# Lys12 and the helical face: a binder design review

Lys12 is the residue to learn first on this target. It is a positive charge on a mostly greasy helical surface, and in the starting design it was held by VL alone: the backbones of Ser28 and Thr31 hydrogen-bonded to it, Leu32 packed against it, and Asp51 formed a salt bridge with it. The target is the plasmid stabilization system protein from Anaerovibrio, and the binder is an antibody Fv. Both the structures and the binding outcomes below are inferred by computation; nobody has observed them.

Target sequence: MKYTVIVSPNAKEQLVTKAAELTIVQDEALGQKFIDAFISGKESLENMPERGARRLKYLPPMYRLIPFWLHLWLVYRVNKKEKVVYIDLVLDDRSDYGSLFDT

Starting design, VH then VL: VH: EVQLVESGGGVVQPGRSLRLSCAASGFTFSSYPMHWVRQAPGRGLEWVAVIYHDGGGTHYVDSVKGRFTISRDNSKNTLYLQMNSLRAEDTAVYFCASGKSVITGPLEYWGQGTLVTVSS VL: DIQMTQSPSSLSASVGDRVTITCRASQSDFTLLNWYQQKPGKAPNLLIFADYNLQSGVPSRFSGSGSGTEFTLTISSLQPEDFAAYYCLQVSVTSYTFGQGTRLEIK

Here is the predicted structure of the unmutated complex.
Amino acid sequence: MKYTVIVSPNAKEQLVTKAAELTIVQDEALGQKFIDAFISGKESLENMPERGARRLKYLPPMYRLIPFWLHLWLVYRVNKKEKVVYIDLVLDDRSDYGSLFDT
Amino acid sequence: EVQLVESGGGVVQPGRSLRLSCAASGFTFSSYPMHWVRQAPGRGLEWVAVIYHDGGGTHYVDSVKGRFTISRDNSKNTLYLQMNSLRAEDTAVYFCASGKSVITGPLEYWGQGTLVTVSS
Amino acid sequence: DIQMTQSPSSLSASVGDRVTITCRASQSDFTLLNWYQQKPGKAPNLLIFADYNLQSGVPSRFSGSGSGTEFTLTISSLQPEDFAAYYCLQVSVTSYTFGQGTRLEIK
């Protein structure tokens, strides 16, 4: 009973940008560790994706979070009927979450 | 209005050096990565190099590593490409281009290009 | 070493036709696909960025799509000014790789 996990273009852009930052500014090994951490987080959502908490009031109610990197969370939604998870955003828990989702 | 203007192209012999410049205006130059892209006559586009917004990181296509150096002067809004040990296969129009995001991303703004011809 | 396969290499079409150009990438998770148009003697212009986002000022007849490792640029109703060369650009972390290009010619 395995979910298909889809990474949206917005989340891909955030991931590429962060991976490039770590690789270019820091070092290639750190960039690779970030990529591996994301892959592990993405794969973990193939099973029991509804375990992620709905932690913040400012997120639309369908969104759940899991951590995958220091201060970074995968923000995703679950389509139970089609067995699909959409990762739509990478969230930095040091940011103002309210302004991103609510007016 | 965003403008990128390349200069420094010309005809040089193999083994010689050439320095390209790209003058930028109309945007916050120091916030974005800058790139060089080249196009040999009648050929497709080839990405050459990137430099991070503060000059702290650079990457190159393998064929130019050790010969080309990308640099920038944010106080002068100018991007540079130092090309050493030039070869015939380096003959191309060289474009400077600006990234769209603060780290990486698509190449949003382009100059008109400057022609470099390497021949004996 | 990331490989980009762009097809077709050339295409003849008439005004009003629907045109599709394809790029295939080796992976999708850390790959952003961009599309450029280049007219003779000119610098490229960005059409589509981050797979499907239309650049400001680009007509809505241009669209991008992708599934897995296959990405397409579609022109829904070809106009005379659309006859040009088209390139995809794969951005993967620090890697920038252009497709070989597609020449779109008037039939």
């Amino acid at each position: 009973m395995k979910y298909t996990v889809i990474v949206s273009p917005n989340a891909k852009e955030q991931l590429v940008t962060k991976a490039a930052e770590l690789t270019i500014v820091q070092d290639e090994a750190l960039g690779q560790k970030f990529i591996d951490a994301f892959i592990s987080g993405k794969e973990s959502l193939e099973n029991m994706p509804e375990r992620g908490a709905r932690r913040l009031k400012y997120l639309p109610p369908m969104y759940r979070l899991i951590p995958f990197w220091l201060h970074l969370w995968l923000v995703y939604r679950v389509n139970k009927k089609e067995k699909v998870v959409y990762i739509d955003l990478v969230l930095d828990d040091r940011s103002d979450y309210g302004s991103l989702f609510d007016t | 209005e965003v403008q990128l203007v390349e200069s420094g192209g010309g005809v040089v012999q193999p083994g010689r050096s050439l320095r390209l410049s790209c003058a930028a205006s109309g945007f916050t130059f120091s916030s974005y990565p800058m790139h060089w892209v080249r196009q040999a006559p009648g050929r497709g586009l080839e990405w050459v190099a990137v430099i991070y917004h503060d000059g702290g990181g650079t990457h190159y296509v393998d064929s130019v590593k050790g010969r080309f150096t990308i640099s920038r002067d944010n106080s002068k809004n100018t991007l540079y490409l130092q090309m050493n040990s030039l070869r015939a296969e380096d003959t191309a129009v060289y474009f400077c281009a600006s990234g769209k995001s603060v780290i990486t991303g698509p190449l949003e703004y382009w100059g008109q290009g400057t022609l470099v011809t390497v021949s004996s | 070493d990331i490989q980009m396969t762009q097809s077709p290499s050339s295409l003849s079409a008439s005004v009003g036709d629907r045109v599709t150009i394809t790029c295939r990438a080796s992976q999708s998770d850390f790959t952003l696909l961009n599309w450029y148009q280049q007219k003779p003697g000119k610098a490229p212009n960005l059409l589509i960025f981050a797979d499907y986002n239309l650049q400001s000022g680009v007509p809505s007849r241009f669209s991008g799509s992708g599934s897995g490792t296959e990405f397409t640029l579609t022109i829904s109703s070809l106009q005379p000014e659309d006859f040009a060369a088209y390139y995809c650009l794969q951005v993967s972390v620090t890697s920038y790789t252009f497709g070989q290009g597609t020449r779109l010619e008037i039939k």

Residues are numbered sequentially along each chain. Each round's swaps were made on the best design so far, called the parent.

## CDR-L1 and its neighbors over the helices

The first round paired VH Y52E + VL F30I. After these swaps, the binder was predicted to hold on to the target far more loosely than the parent did, so the parent stayed. VH Tyr52, in CDR-H2, had packed on the target's Ile24. VL Phe30, in CDR-L1, had covered Leu15, Val16, Ala19, Ile35 and Phe38. The modelled complex with Glu52 and Ile30 had no dependable placement, so new contacts can't be read. A charged Glu facing Ile24 may have been part of the problem, but the pair can't be split.

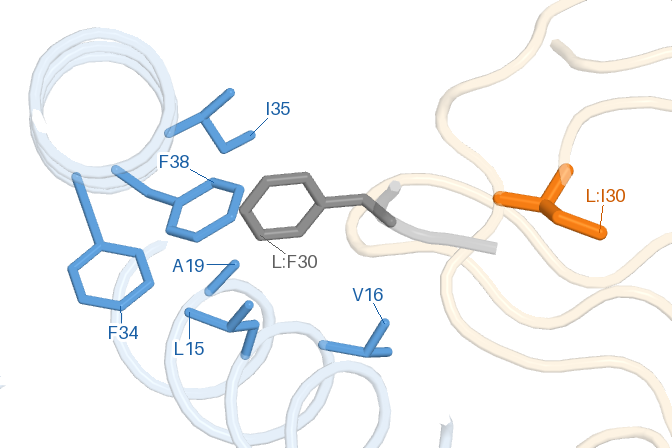
Close-up of VL F30I laid onto the earlier design's pose, with the old side chain in gray, the new one in orange, and target residues Leu15, Val16, Ala19, Phe34, Ile35 and Phe38 in blue. Throughout, dashed lines are the polar contacts of just the one model drawn; some don't hold up in repeat predictions, and the text doesn't count them.

Next came VL Y52K, alone. As long as it was included, the binder was predicted to underperform the parent by a wide margin, and it was dropped. Tyr52, in CDR-L2, had packed on the target's Pro9; Lys52 left the model without a trustworthy pose. One plausible reason is charge, since the swap added a positive group close to the target's own Lys12.

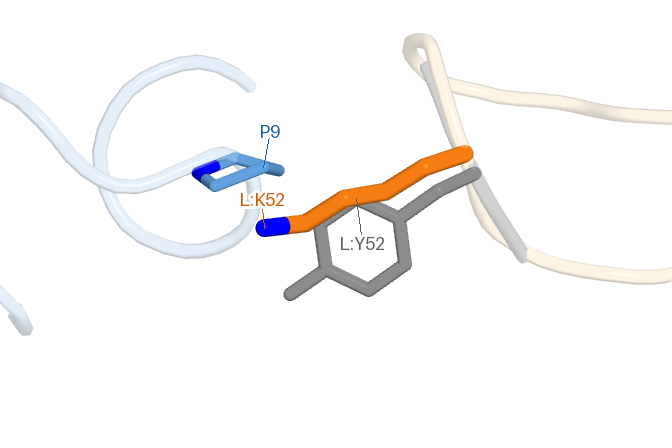
Close-up of VL Y52K laid onto the earlier design's pose, with target residue Pro9.

Consider VL F30I + V93I. The pair was predicted to hurt binding badly, and the parent was kept. Phe30 had its broad greasy contact, while Val93, in CDR-L3, had packed on the target's Ala19 and Ala20. Again the model settled on no reliable arrangement. Losing the aromatic ring at 30 is a likely contributor, though Ile93 changed at the same time and could share the blame.

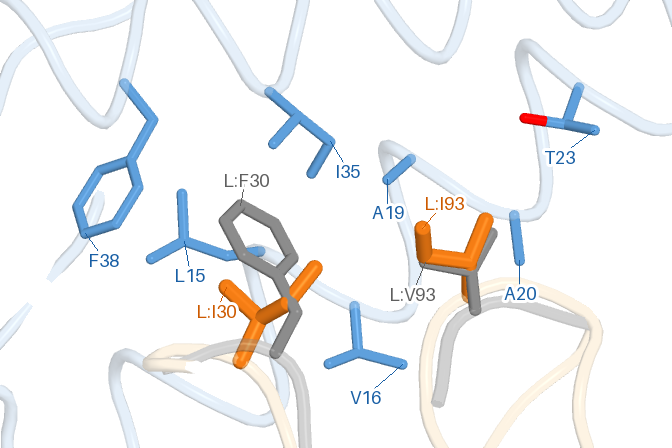
Close-up of VL F30I + V93I, with target residues Leu15, Val16, Ala19, Ala20, Thr23, Ile35 and Phe38.

## CDR-H2 and CDR-H3 around Ile24

VH Y52T + G57Y changed two CDR-H2 positions at once. Together they rendered the binder stickier toward the target, by prediction, and the pair became the new parent. Thr52 still packed on the target's Ile24. Position 57 had hardly met Ile24 as Gly; as Tyr it packed on both Thr23 and Ile24. VH Ile103 shifted from Ala20 to Ile24, and VL Leu32 gave up its packing on Lys12. The new aromatic side chain at 57 probably helped, but Thr52 arrived with it.

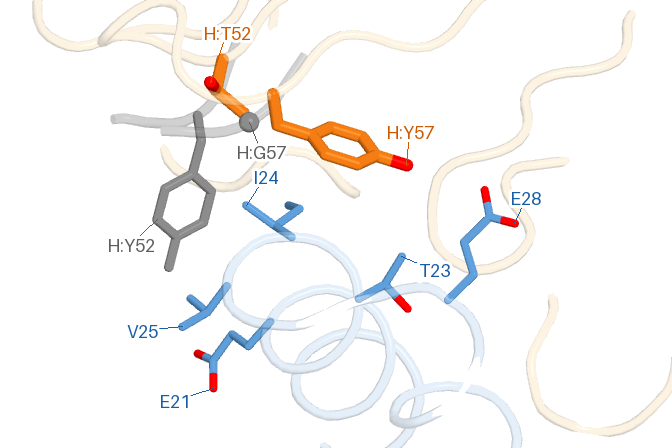
Close-up of VH Y52T + G57Y, with target residues Glu21, Thr23, Ile24, Val25 and Glu28.

The following round tried VH Y57L + I103G. After these swaps, the binder was expected to grip the target far more loosely than the parent did, and they were discarded. Tyr57 had packed on Thr23 and Ile24, and Ile103, in CDR-H3, on Ile24. No convincing pose came back. Gly has no side chain with which to cover Ile24, which may explain part of the loss; how much Leu57 added is unknown.

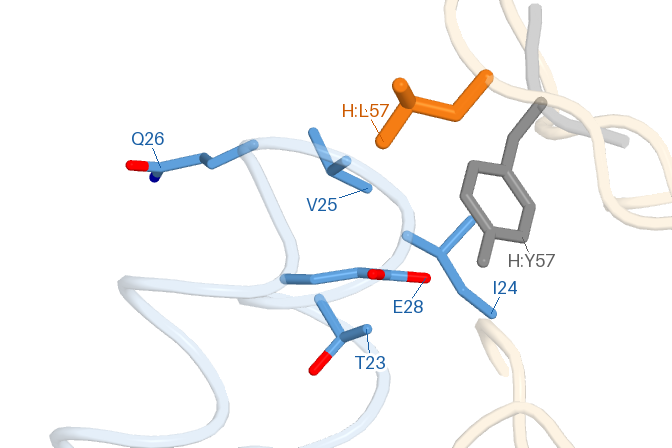
Close-up of VH Y57L, with target residues Thr23, Ile24, Val25, Gln26 and Glu28.

## CDR-L3 and CDR-L2, from Ile24 to Glu13

VL Y52N + T94A joined a CDR-L2 swap to a CDR-L3 swap. While both were present, the binder was predicted to trail the parent by a large margin, so neither was carried forward. Tyr52 had packed on the target's Pro9 and Thr94 on its Ile24, but the variant's pose was too uncertain to show what replaced them. Ala is smaller than Thr and may have covered Ile24 less well, though Asn52 could equally have been the cause.

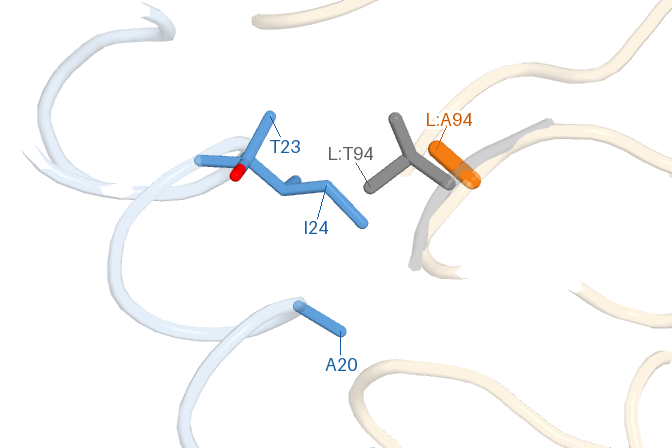
Close-up of VL T94A, with target residues Ala20, Thr23 and Ile24.

Now take VL N53R, a single swap in CDR-L2. It was predicted to help binding, and it joined the parent. Asn53 had made no steady contact with the target, whereas Arg53 formed a salt bridge with Glu13. Opposite charges offer a simple explanation, and with no other swap in the round, the predicted gain belongs to Arg53.

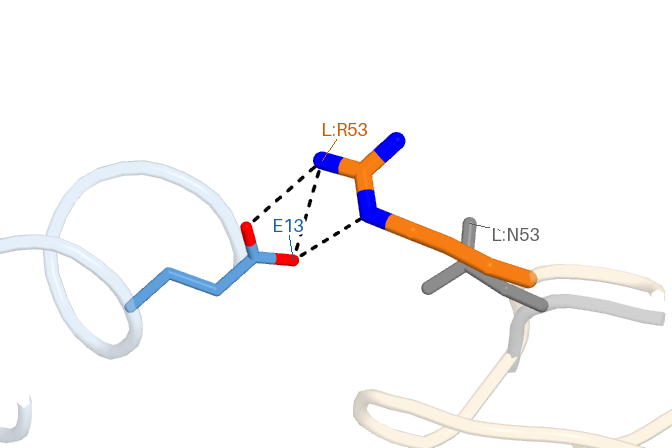
Close-up of VL N53R, with target residue Glu13.

VH V102H + VL A50V touched CDR-H3 and CDR-L2 together. The pair made the binder stickier toward the target in the predictions, and it too was kept. VH position 102 went from no lasting contact as Val to packing on Thr17 as His. VL position 50 had packed on Glu13 as Ala; Val50 packed on Pro9 as well. Nearby, VL Asp51 began packing on Pro9, and VL Tyr52 gained a hydrogen bond to Asn10. Val's larger greasy side chain plausibly suits Pro9, but the round doesn't show which swap mattered more.

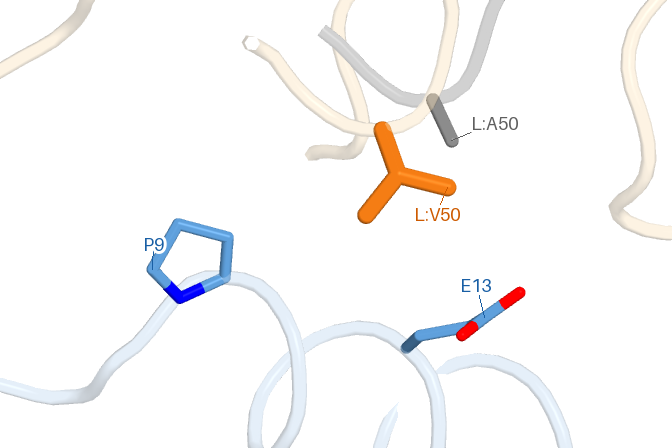
Close-up of VL A50V, with target residues Pro9 and Glu13.

## CDR-H2 again, then the CDR-L1 pocket

VH T52Y put the starting residue back at position 52. After it, the binder was predicted to hold on to the target about as tightly as the parent did, and the parent stayed. Tyr52 packed on Ile24, just as Thr52 had. Around it, VH Ile103 traded Ile24 for Thr17, Ala20 and Glu21, while His102 lost its packing on Thr17 and VH Thr104 its hydrogen bond to the same residue. These gains and losses may roughly cancel.

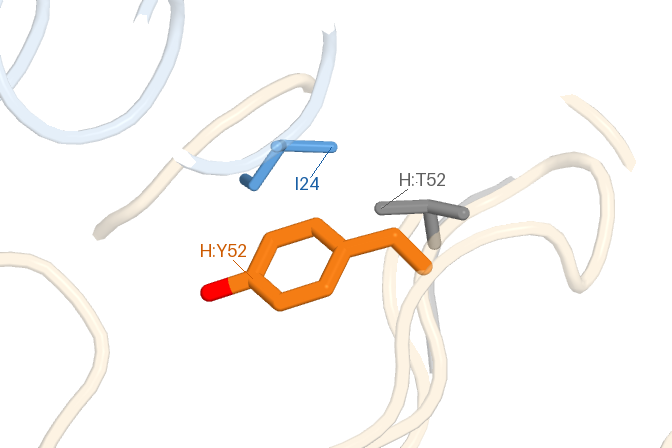
Close-up of VH T52Y, with target residue Ile24.

VL F30L + V50Y came next. With both in place, the binder was predicted to underperform the parent, and they were set aside. Leu30 still packed on Leu15, Ile35 and Phe38, but lost the contacts Phe30 had made with Val16, Ala19 and Phe34. Tyr50 kept Glu13 and lost Pro9, and Asp51 also stopped packing on Pro9. Leu is smaller than Phe and has no ring, which would fit the thinner coverage, though Tyr50 may have contributed.

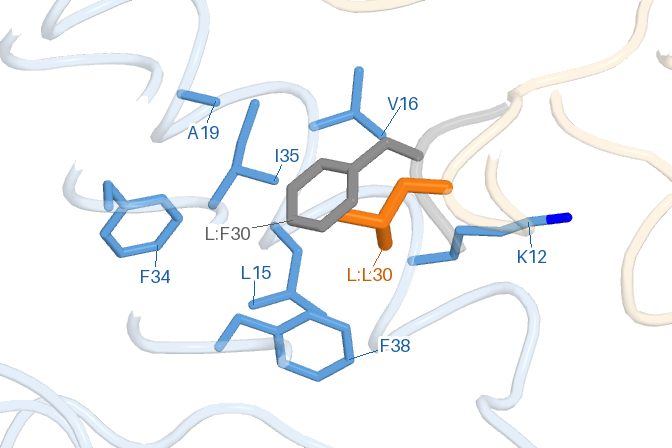
Close-up of VL F30L, with target residues Lys12, Leu15, Val16, Ala19, Phe34, Ile35 and Phe38.

## The CDR-L2 edge and the alanine patch

Turn to VL Y52S. Alone, it was predicted to leave binding about the same, and the parent was retained. Tyr52 had packed on Pro9 and hydrogen-bonded to Asn10; Ser52 only grazed Pro9. The lost contacts therefore don't explain the result by themselves. Perhaps those made by Tyr52 were worth little.

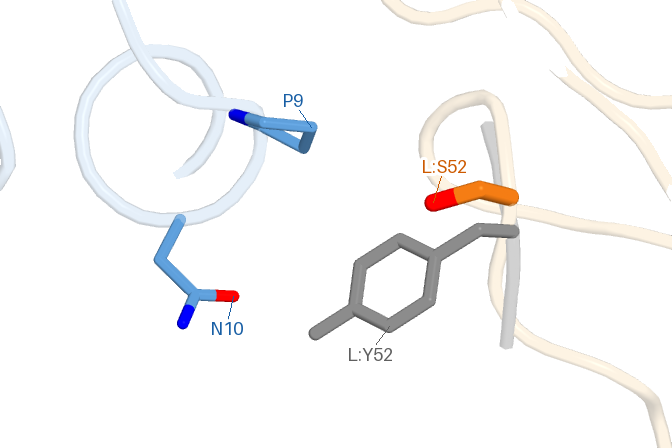
Close-up of VL Y52S, with target residues Pro9 and Asn10.

VL T31S + V93L paired CDR-L1 with CDR-L3. The two swaps rendered the binder less sticky toward the target, according to the predictions, and were not kept. Ser31 preserved the backbone hydrogen bond to Lys12. Leu93 still packed on Ala19 but exchanged Ala20 for Ile35. Elsewhere, VH His102 lost Thr17 and VL Tyr52 lost its hydrogen bond to Asn10. The bulkier Leu may have fitted poorly against the small alanines, but that remains a guess.

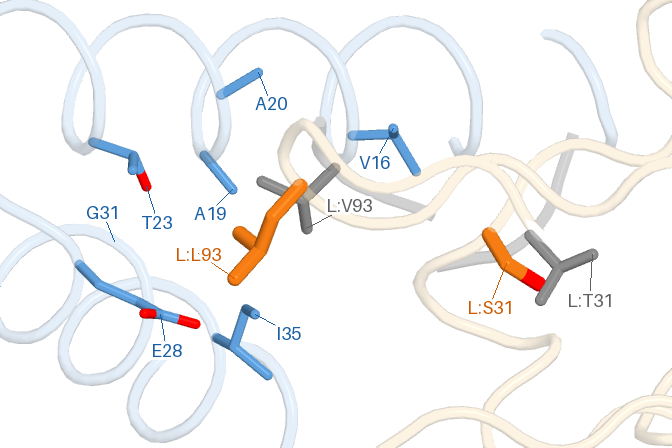
Close-up of VL T31S + V93L, with target residues Val16, Ala19, Ala20, Thr23, Glu28, Gly31 and Ile35.

## The charged pairs at Lys12 and Glu13

VL D51Y + R53S altered both charged CDR-L2 residues. After these swaps, the binder was predicted to hold on far more loosely than the parent did, and the parent stood. Asp51 had packed on Pro9 and bridged to Lys12; Tyr51 packed on both but carried no charge. Arg53 had bridged to Glu13 and hydrogen-bonded to Asn10; Ser53 made no lasting contact. VL Asp29 also stopped packing on Lys42, Thr31 lost its backbone hydrogen bond to Lys12, and Tyr52 lost Asn10. Removing two salt bridges together is the likeliest reason, with no way to divide the cost.

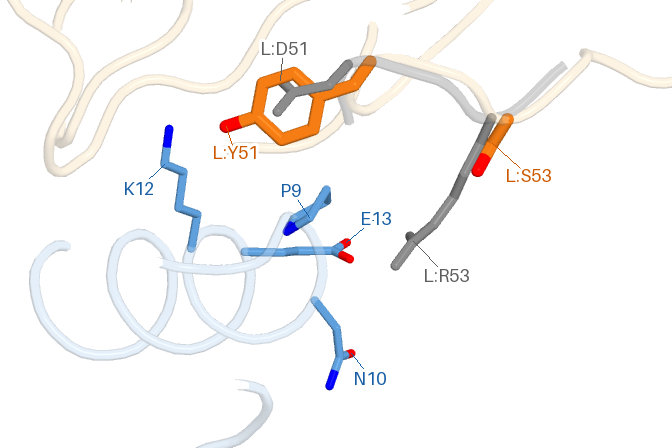
Close-up of VL D51Y + R53S, with target residues Pro9, Asn10, Lys12 and Glu13.

VH H102R + VL D51L followed. As long as both were included, the binder was predicted to fall far behind the parent, and they were rejected. His102 had packed on Thr17, and Asp51 had held Lys12 by a salt bridge. The model offered no believable pose for the variant. Leu can't pair with a positive charge, so the lost bridge is a reasonable suspect, but Arg102 was not tested apart from it.

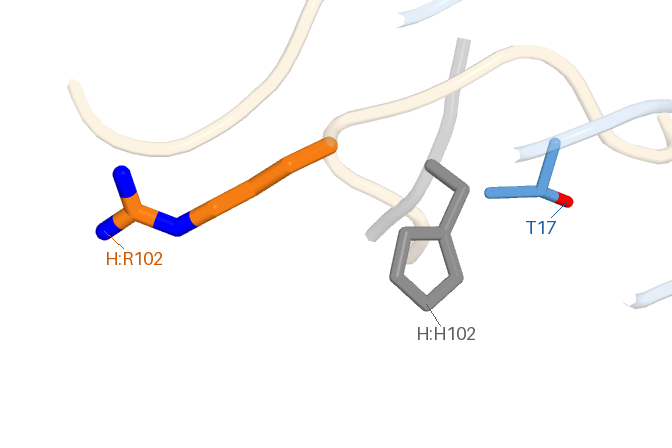
Close-up of VH H102R laid onto the earlier design's pose, with target residue Thr17.

## Aromatic size in CDR-H2 and CDR-L1

Look at VH Y57L + VL Y52R. The pair was predicted to hurt binding, and the parent was unchanged. Leu57 kept Ile24 but lost Thr23. Arg52 still packed on Pro9, without the hydrogen bond to Asn10, and VL Thr94 lost its packing on Ala20. Leu's smaller, non-aromatic side chain may have covered less of the helix, though Arg52 can't be cleared.

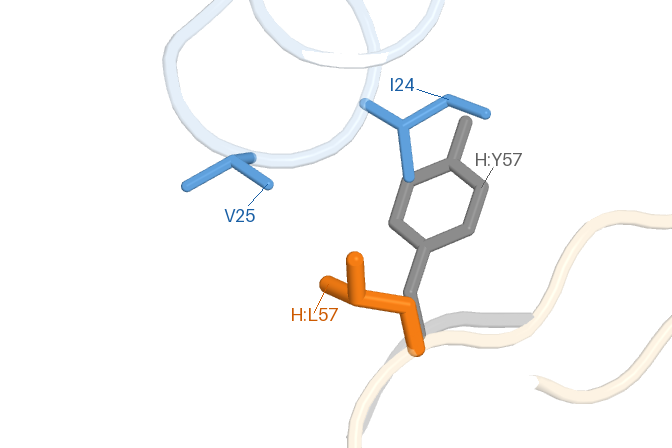
Close-up of VH Y57L with the old binder laid onto the new pose, with target residues Ile24 and Val25.

VL L32F changed one CDR-L1 residue. It made the binder less sticky toward the target, on the computed evidence, and it was not adopted. Leu32 had packed on Lys12, Glu13 and Val16. Phe32 kept Glu13 and Val16 but lost Lys12, while VL Asp29 began packing on Val7. The bulkier ring probably fitted this spot less well.

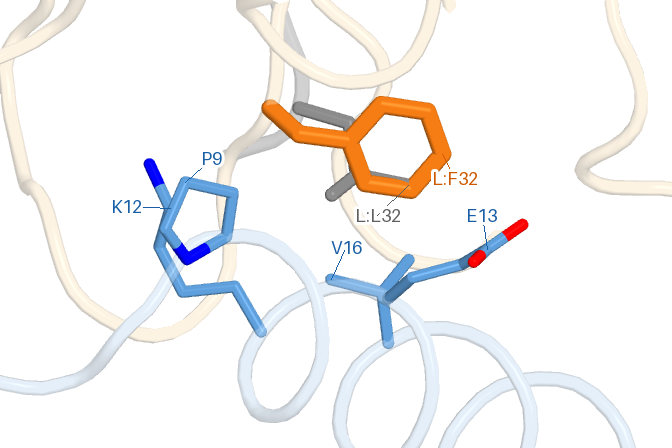
Close-up of VL L32F, with target residues Pro9, Lys12, Glu13 and Val16.

## The design that stood

The best design was the parent set by VH V102H + VL A50V. Relative to the start it carried VH Y52T + G57Y + V102H and VL A50V + N53R, and it was predicted to bind far better.

Best design, VH then VL: VH: EVQLVESGGGVVQPGRSLRLSCAASGFTFSSYPMHWVRQAPGRGLEWVAVITHDGGYTHYVDSVKGRFTISRDNSKNTLYLQMNSLRAEDTAVYFCASGKSHITGPLEYWGQGTLVTVSS VL: DIQMTQSPSSLSASVGDRVTITCRASQSDFTLLNWYQQKPGKAPNLLIFVDYRLQSGVPSRFSGSGSGTEFTLTISSLQPEDFAAYYCLQVSVTSYTFGQGTRLEIK

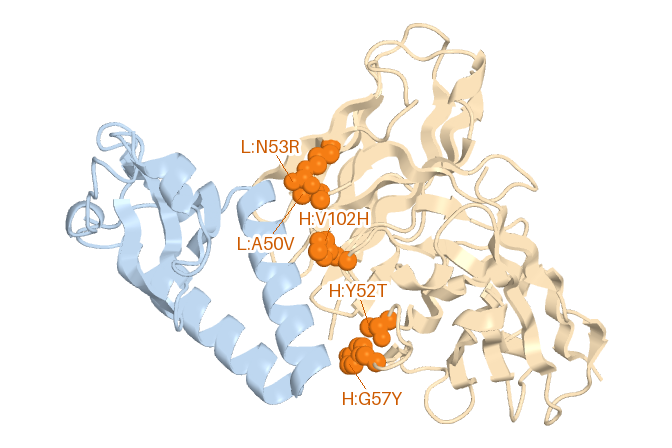
The whole final complex, with the target in pale blue, the binder in pale orange, and the side chains that differ from the start as orange spheres.

## What this target wants from a binder

The predictions favor a greasy center with charged pairs at its edge. At VL 30, they favor Phe over the helices: Ile and Leu appeared only in losing combinations, so the case is consistent but not isolated. At VL 32, Leu was preferred to Phe in a direct test. Val is the safer choice at VL 93, since Ile and Leu both came in weaker pairs.

For charge, keep Asp at VL 51 facing Lys12 and Arg at VL 53 facing Glu13. Arg53's gain was isolated; the case for Asp51 rests on paired swaps. VL 52 looks tolerant of Tyr or Ser, but Lys is best avoided, and Arg and Asn were seen only in losing pairs.

On the VH side, Ile24 calls for uncharged contact. Tyr at 57 and Ile at 103 are favored, with the doubt that paired swaps leave, while Thr and Tyr at 52 were predicted to be nearly interchangeable. His at VH 102 and Val at VL 50 arrived together, so they're best kept together until each is tested alone.